Mutations in a nanobody modelled against TnpV

A methionine lay at the heart of the site examined here, a hydrophobic side chain on a helical surface bordered by charged and polar residues. The site belonged to the TnpV protein of Lachnospiraceae, possibly represented by a single domain, and the binder was a nanobody. All structures and effects on binding came from computational prediction, and none was measured in a laboratory.

Target sequence: MDYLKQHRRVTYLNLLTSGRLNSYPADIDRQAQERLERLIEGMKQAQGITERLKAENALEWVGRMNNIRACAREIVNEEIVYMD

Starting nanobody: DVQLQESGGGSVQAGGSLTLSCTASGLYFSGRMFGWYRQAPGKERELIATITSPRFINYKDSVQGRFIITRDNTGDNTKSTVTLQMNRLKPEDTAVYYCNTFNFIVLVITWGQGTRVTVSS

Computed backbone of the complex, before any changes:
């Protein structure tokens, strides 16, 4: 089932980037990268990921960061699909 | 705005079980990342379990195998419930338990008010 149709993000992504889709492929790549970085930072803050955690438990830090990056990429990929 | 409400806290003897619930509701809400934290008196708040859509679950080592986080993945995008099943409880699990969520649309972290869990010897 395509639940993404019910959560169409084209308008939301356009609001976030406001009129920047006119330079089609390069603008989409840049907007996706900016969105990804903002998501990753917010997820790190929500889970309390710090340099202290990295120093004290590198394996836990790596595992949590890998999961955060994967989730953020899935969100951004869904948002790009909605734009088509 | 997203609102969180925790419930299910209470008192239990060591070896017992409790189920905590965290219900998120509000404006358009995607509900992809939830965390359970706890804070014992005089201690720092610690992250004990996370569930991040679509499939990432992490536990702190001290609760691994005893606690189970689950999320209701059905229904309305304006409400979501996350559950923490706590089994084989120990006195060191005594704390105020909080949930949080991260809203991917507005990039805001929301915290619940907390629910107290007391585990007696």
């Amino acid at each position: 089932m395509d639940y993404l149709k019910q959560h169409r993000r084209v308008t939301y992504l356009n609001l976030l980037t406001s009129g920047r889709l006119n330079s089609y492929p390069a603008d989409i790549d840049r907007q996706a990268q900016e969105r990804l970085e903002r998501l990753i930072e917010g997820m790190k803050q929500a889970q309390g990921i710090t340099e202290r955690l990295k120093a004290e438990n590198a394996l836990e830090w790596v595992g949590r960061m890998n999961n955060i990056r994967a989730c953020a990429r899935e969100i951004v990929n869904e948002e790009i699909v909605y734009m088509d | 705005d997203v609102q969180l409400q925790e419930s299910g806290g209470g008192s239990v003897q060591a070896g017992g079980s409790l189920t905590l619930s965290c219900t998120a509701s509000g404006l358009y809400f995607s509900g992809r990342m939830f965390g359970w934290y706890r804070q014992a008196p005089g201690k720092e708040r610690e992250l004990i379990a996370t569930i991040t859509s679509p499939r990432f679950i992490n536990y702190k080592d001290s609760v691994q195998g005893r606690f189970i986080i689950t999320r209701d993945n059905t229904g309305d995008n304006t409400k979501s419930t996350v559950t923490l099943q706590m089994n084989r409880l120990k006195p060191e699990d005594t704390a105020v338990y909080y949930c949080n969520t991260f809203n991917f649309i507005v990039l805001v972290i929301t915290w619940g008010q907390g629910t107290r869990v007391t585990v007696s010897s």

Residues were numbered sequentially along each chain, without an antibody scheme. Every mutation was made in the nanobody, and each mutant was built on and compared with the best design to that point, called the working design.

In the starting model, the central methionine, target Met43, was met by Met33 of the nanobody's CDR1 loop and by Phe102 and Phe104 of CDR3. CDR2 lay against the target helix running from Asn67 to Glu74. The framework also took part, with Tyr37 hydrogen bonding to the backbone of target Ala46 and Glu44 forming a salt bridge with target Arg52.

The first mutant combined Thr52 to Leu in CDR2 with Phe104 to Met in CDR3. In comparison to the working design, it showed a large loss of predicted affinity. Thr52 had rested on target Cys71, while Phe104 had packed against target Leu39, Met43, Cys71 and Ile75 and made a backbone hydrogen bond to Arg35. The mutant could not be placed reliably. A flexible methionine may have filled this patch less well than a ring, or leucine may have crowded Cys71.

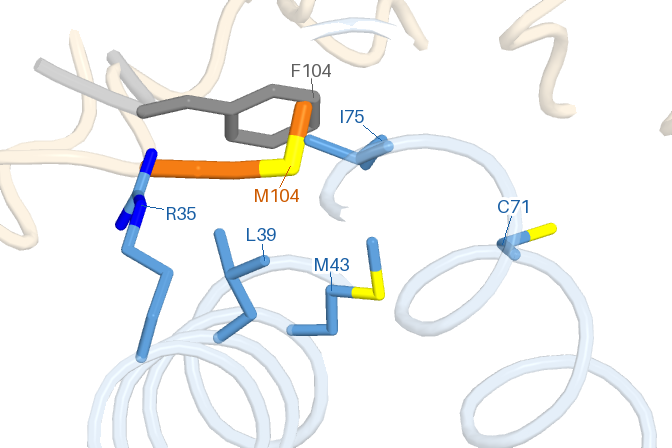
Phe104 to Met beside target Arg35, Leu39, Met43, Cys71 and Ile75, with the old side chain gray, the new one orange and target residues blue. Throughout, dashed lines are the polar contacts of just the one model drawn; the text goes by what most predictions agree on, which may be fewer bonds.

The variant carrying Arg32 to Pro, Pro54 to Asp and Phe104 to Ser, modelled with the target, was seemingly a weaker binder. Arg32 in CDR1 had packed on target Ile75 and paired with Glu78, whereas Pro54 in CDR2 had no stable contact. No dependable pose emerged. A small, polar serine would be expected to leave the patch under Phe104 uncovered, although the two proline exchanges could also have reshaped their loops.

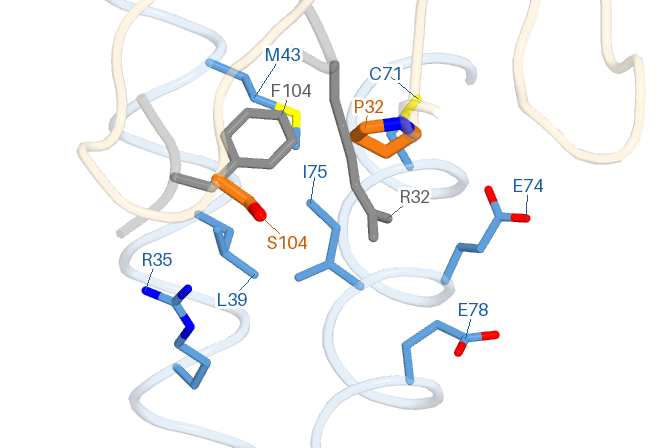
Phe104 to Ser and Arg32 to Pro, with target Leu39, Met43, Ile75 and Glu78.

It seemed from the prediction that Ile105 to Thr and Leu107 to Phe, placed together in CDR3, were highly unfavorable to binding. Ile105 had only grazed target Arg35, and Leu107 had packed against target Arg38. The new arrangement was uncertain. An arginine offers a narrow hydrocarbon stem for packing, which perhaps suited leucine better than a broad ring, but the loss of isoleucine may have mattered too.

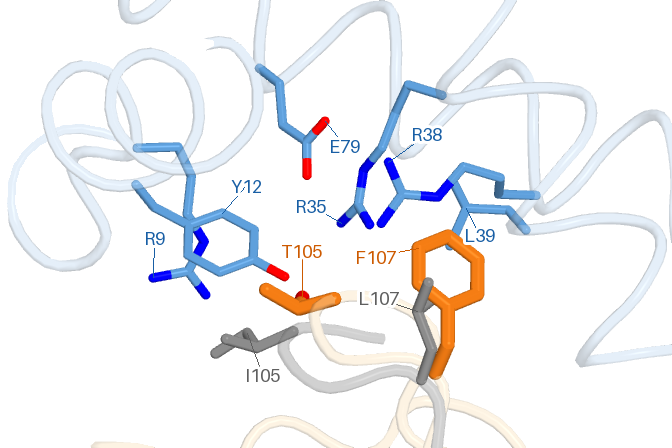
Leu107 to Phe and Ile105 to Thr, overlaid on the earlier pose near target Arg35 and Arg38.

Per the model, Tyr28 to Gln in CDR1 with Thr50 to Arg in CDR2 probably impaired recognition of the target severely. Tyr28 had brushed target Gln6 and Arg9, and Thr50 had sat against target Gln47. With no credible pose to inspect, one possible reason was that a long, positive side chain had no room in place of threonine, particularly with target Arg64 nearby.

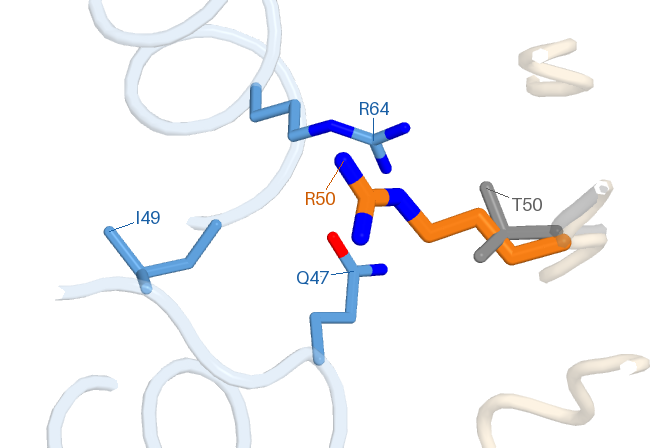
Thr50 to Arg, overlaid on the earlier pose near target Gln47, Ile49 and Arg64.

Under Pro54 to Phe and Phe56 to Leu, both in CDR2, predicted binding was greatly impaired. Pro54 had made no lasting contact, but Phe56 had lain on target Asn67 and Ala70. The complex was no longer well defined. Alanine leaves a shallow surface on a helix that a flat ring can cover, and leucine may have covered it poorly. Removing the proline could equally have loosened the loop.

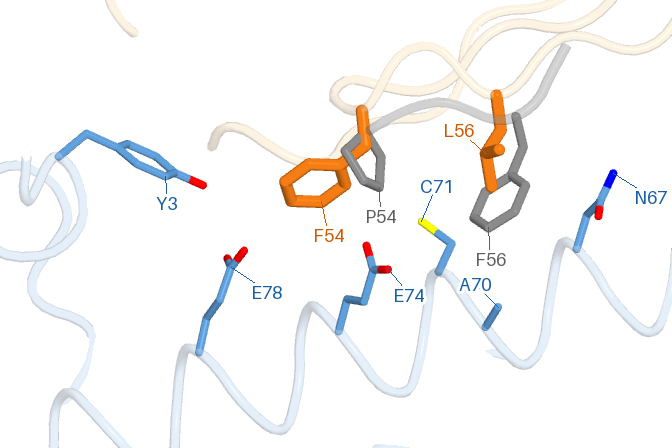
Phe56 to Leu and Pro54 to Phe, overlaid on the earlier pose near target Asn67, Ala70, Cys71 and Glu74.

In comparison to the working design, the binder carrying Phe29 to Ala in CDR1 showed a gain in predicted affinity. Neither side chain held a steady contact with the target, so the effect was presumably indirect. Nanobody Phe56 now packed on target Glu74, nanobody Asn58 packed on target Asn67, and framework Lys60 formed a salt bridge with target Glu60. Meanwhile nanobody Arg32 left target Ile75 and Glu78, and nanobody Met33 left target Gln47. Removing the ring may have let the binder settle toward its CDR2 side. This mutant became the working design.

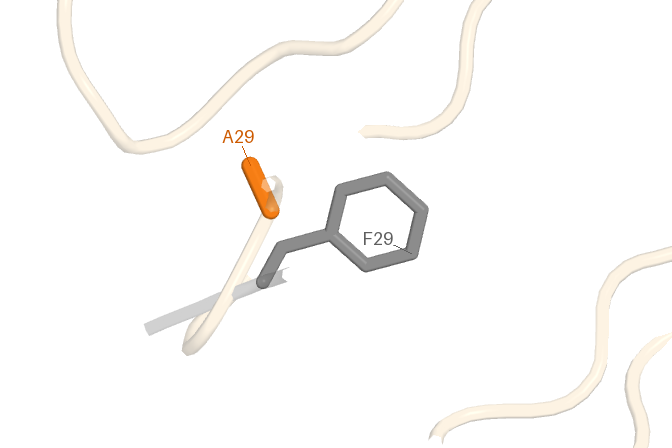
Phe29 to Ala, with no target residue close enough to be drawn.

The variant with Ile57 to Gln in CDR2 and Ile109 to Tyr in CDR3 was, as modelled, a much weaker binder. Ile57 had made only glancing contact with target Asn67, while Ile109 had packed on target Gln45 and Ala46. No trustworthy pose was obtained. Tyrosine may have been too long for the space against this helix, though a contribution from the glutamine could not be excluded.

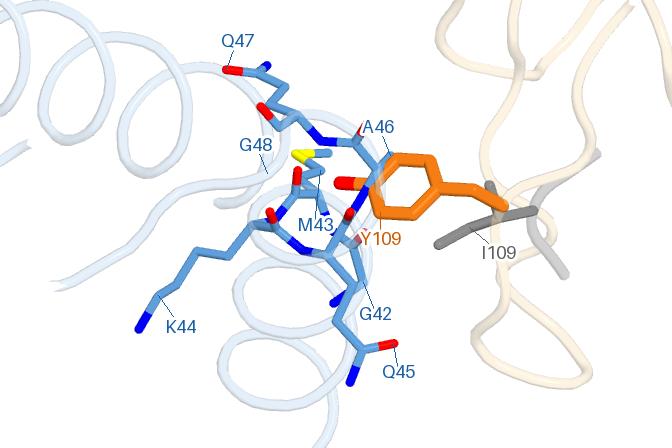
Ile109 to Tyr, overlaid on the earlier pose near target Gly42, Gln45 and Ala46.

It appeared from the model that Phe56 to Lys alone was strongly unfavorable to binding. The ring had covered target Ala70, Cys71 and Glu74. Lysine kept only Glu74, with which it formed a salt bridge, while nanobody Arg55 lost its own bridge to that residue and nanobody Asn58 lost its packing on target Asn67. The mutation thus appeared to trade one ion pair for another at the cost of hydrophobic cover.

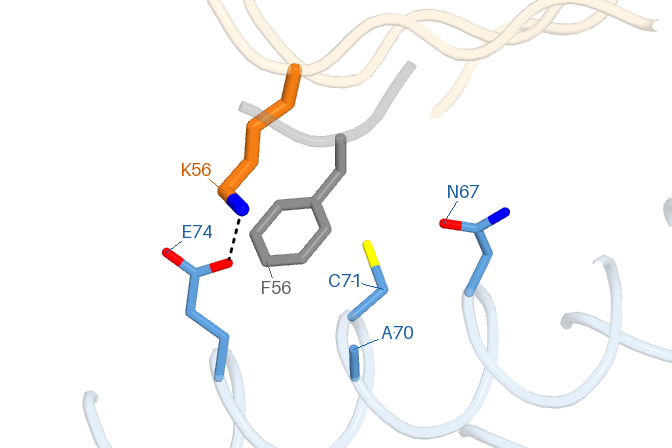
Phe56 to Lys, with target Asn67, Ala70, Cys71 and Glu74.

According to the model, Gly31 to Ala in CDR1 with Arg55 to Asn in CDR2 probably impaired recognition. Gly31 had skimmed target Tyr3, and Arg55 had paired with target Glu74. Neither replacement kept a stable contact. Nanobody Phe56 lost target Cys71 and Glu74, and nanobody Asn58 stopped packing on target Asn67. Nanobody Arg32 and Met33 recovered their starting contacts, evidently without compensating. The short, neutral asparagine may have released CDR2 from its helix, although it was not tested alone.

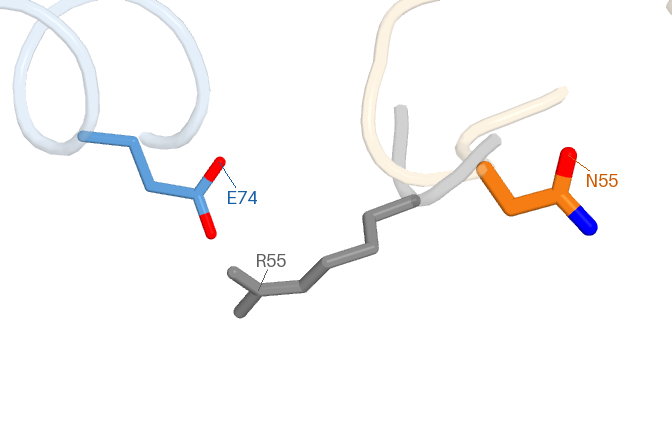
Arg55 to Asn, with target Glu74.

With Phe102 to Arg in CDR3, computed binding was severely impaired. The ring had packed on target Gly42 and Met43, and the mutant found no convincing pose. Glycine exposes a flat stretch of helix and methionine is nonpolar, so this surface probably offered nothing to offset the burial of a charge.

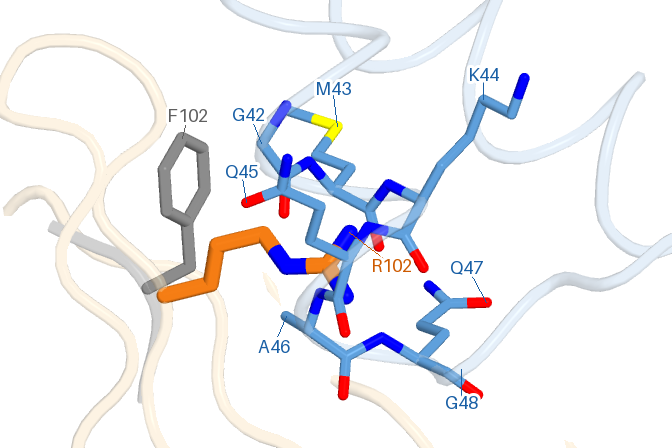
Phe102 to Arg, overlaid on the earlier pose near target Gly42, Met43 and Ala46.

Relative to the working design, the binder carrying Tyr28 to Val, Arg55 to Phe and Ile109 to Tyr showed a large loss of predicted affinity. Tyr28 had been in marginal contact with target Gln6, Arg55 had bridged to target Glu74, and Ile109 had rested on target Gln45 and Ala46. The mutant's placement was unresolved. The missing charge and the bulkier tyrosine both echoed earlier losses, but their shares could not be separated.

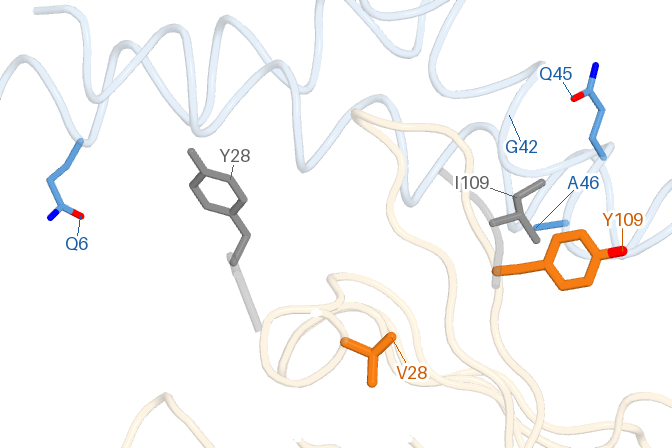
Ile109 to Tyr and Tyr28 to Val, with target Gln6, Gly42, Gln45 and Ala46.

The variant with Ser30 to Val in CDR1 and Leu107 to Asp in CDR3, modelled in complex, was seemingly a far weaker binder. Ser30 had packed on target Tyr3 and hydrogen bonded to its backbone, and Leu107 had lain along target Arg38. No reliable pose remained. Valine lacks a hydroxyl, and aspartate, although opposite in charge to arginine, could hardly reproduce leucine's packing. Either change might have been responsible.

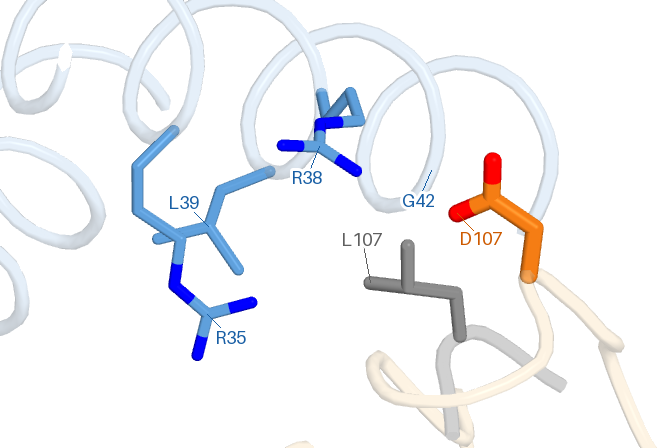
Leu107 to Asp, overlaid on the earlier pose near target Arg35, Arg38 and Leu39.

It seemed from the prediction that Tyr28 to Phe in CDR1 and Val106 to Thr in CDR3 were together favorable to binding. The faint contact of position 28 with target Gln6 disappeared, and position 106 had no steady partner before or after. Nanobody Lys60 no longer lay close to the like charge of target Arg64, which may have eased repulsion, while packing of nanobody Phe104 on target Tyr3 and of nanobody Ile105 on target His7 was lost. The contacts did not otherwise explain the gain. Both mutations entered the working design.

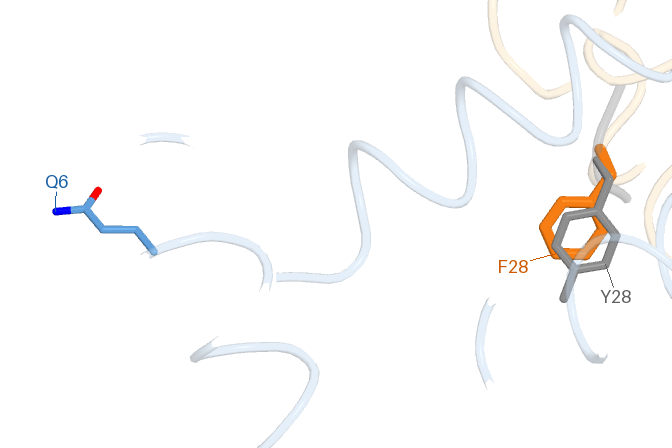
Tyr28 to Phe, with target Gln6.

Per the model, Ser53 to Asn and Asn58 to Ser in CDR2, with Val108 to Thr in CDR3, probably left recognition intact. The new Asn53 just reached target Glu74, the shorter Ser58 kept only a light touch on target Asn67, and position 108 had no steady contact in either form. Close packing at position 58 therefore seemed dispensable in this combination. The mutations were not retained.

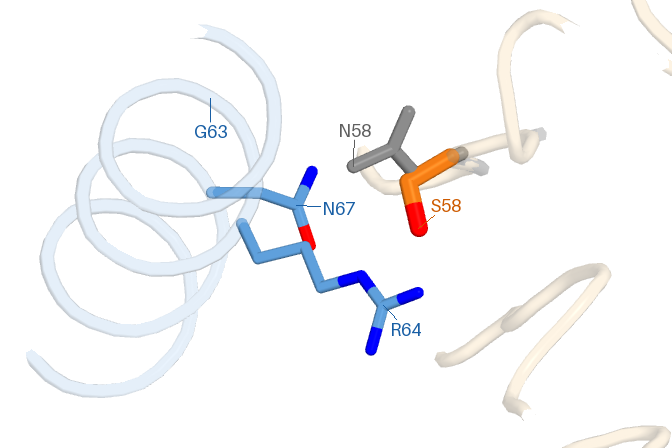
Asn58 to Ser, with target Gly63, Arg64 and Asn67.

Under Val108 to Thr alone, predicted binding was preserved. Neither of these similarly shaped side chains engaged the target, so the added hydroxyl apparently changed little. The working design kept its valine.

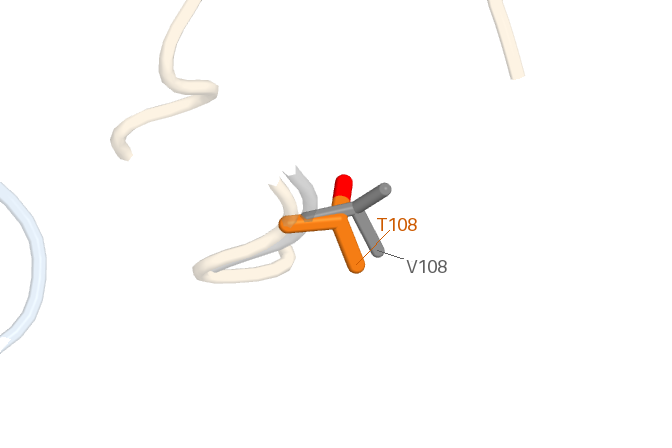
Val108 to Thr, with the old binder overlaid on the new pose and no target residue near enough to draw.

In comparison to the working design, the binder carrying Phe102 to Tyr showed a large loss of predicted affinity. Phenylalanine had packed on target Leu39, Gly42 and Met43. Tyrosine kept the latter two but exchanged Leu39 for Ala46, suggesting that the hydroxyl had displaced the ring. Like the arginine result, this pointed to a closely fitted site intolerant of polar groups.

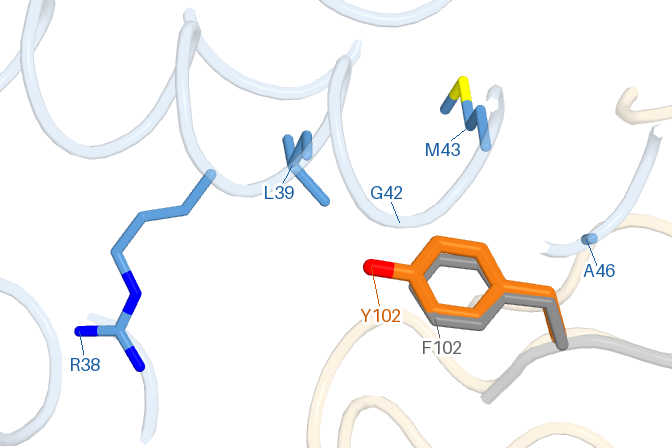
Phe102 to Tyr, with the old binder overlaid on the new pose near target Leu39, Gly42, Met43 and Ala46.

The Met33 to His variant, modelled with the target, was seemingly a weaker binder. In the current working design this CDR1 methionine had reached both target Met43 and Gln47, whereas histidine reached only Met43. A rigid, polar ring probably conformed less well than a flexible, nonpolar chain.

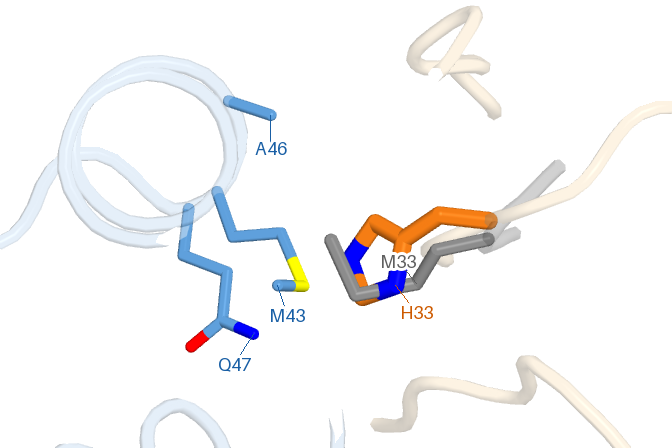
Met33 to His, with target Met43, Ala46 and Gln47.

It appeared from the model that Phe28 to Tyr, Gly31 to Ser and Arg32 to Val, all in CDR1, were jointly favorable to binding. None of these positions held a steady target contact before or after, so the contacts offered no explanation. A change in the loop's preferred shape was one possibility. This mutant became the working design, with position 28 restored to its original tyrosine.

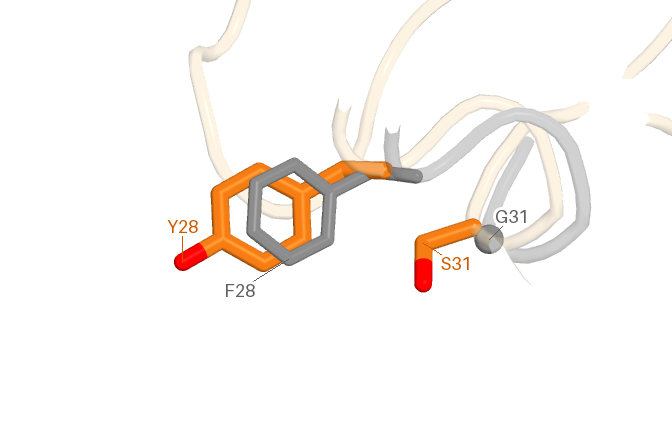
Phe28 to Tyr and Gly31 to Ser, with no target residue close enough to be drawn.

That design was the best overall, predicted to bind far better than the start and modelled with a well-defined interface. It differed from the start by Phe29 to Ala, Gly31 to Ser, Arg32 to Val and Val106 to Thr, none of which made steady contact with the target.

Final nanobody: DVQLQESGGGSVQAGGSLTLSCTASGLYASSVMFGWYRQAPGKERELIATITSPRFINYKDSVQGRFIITRDNTGDNTKSTVTLQMNRLKPEDTAVYYCNTFNFITLVITWGQGTRVTVSS

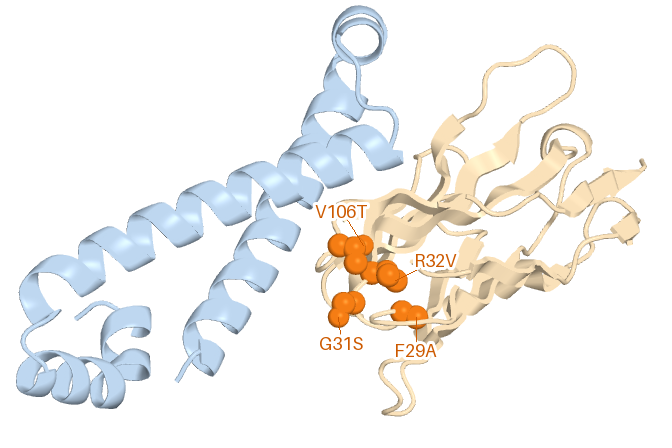
The whole final complex, with the target pale blue, the binder pale orange and side chains that differ from the start as orange spheres.

Taken together, the predictions favored nonpolar cover of the target surface around Met43, supplied by nanobody Phe102, Phe104 and a flexible Met33, and a further ring, Phe56, over target Ala70 and Cys71. Single mutations supported the choices at nanobody positions 33, 56 and 102. Combined mutations gave less certain support for Phe104, for aliphatic Leu107 and Ile109 against target Arg38, Gln45 and Ala46, for compact threonines at 50 and 52, and for a positive Arg55 facing target Glu74. The final model also held salt bridges from nanobody Glu44 and Lys60 to target Arg52 and Glu60, and hydrogen bonds from nanobody Tyr37 and Asn100 to the backbone of target Ala46, although these positions were never varied. The changes to avoid were a charge or even a hydroxyl at nanobody position 102, lysine in place of the ring at 56, histidine at 33, and probably added bulk at 50, 107 or 109. The predictions favored keeping this core and varying loop positions outside it, especially in CDR1.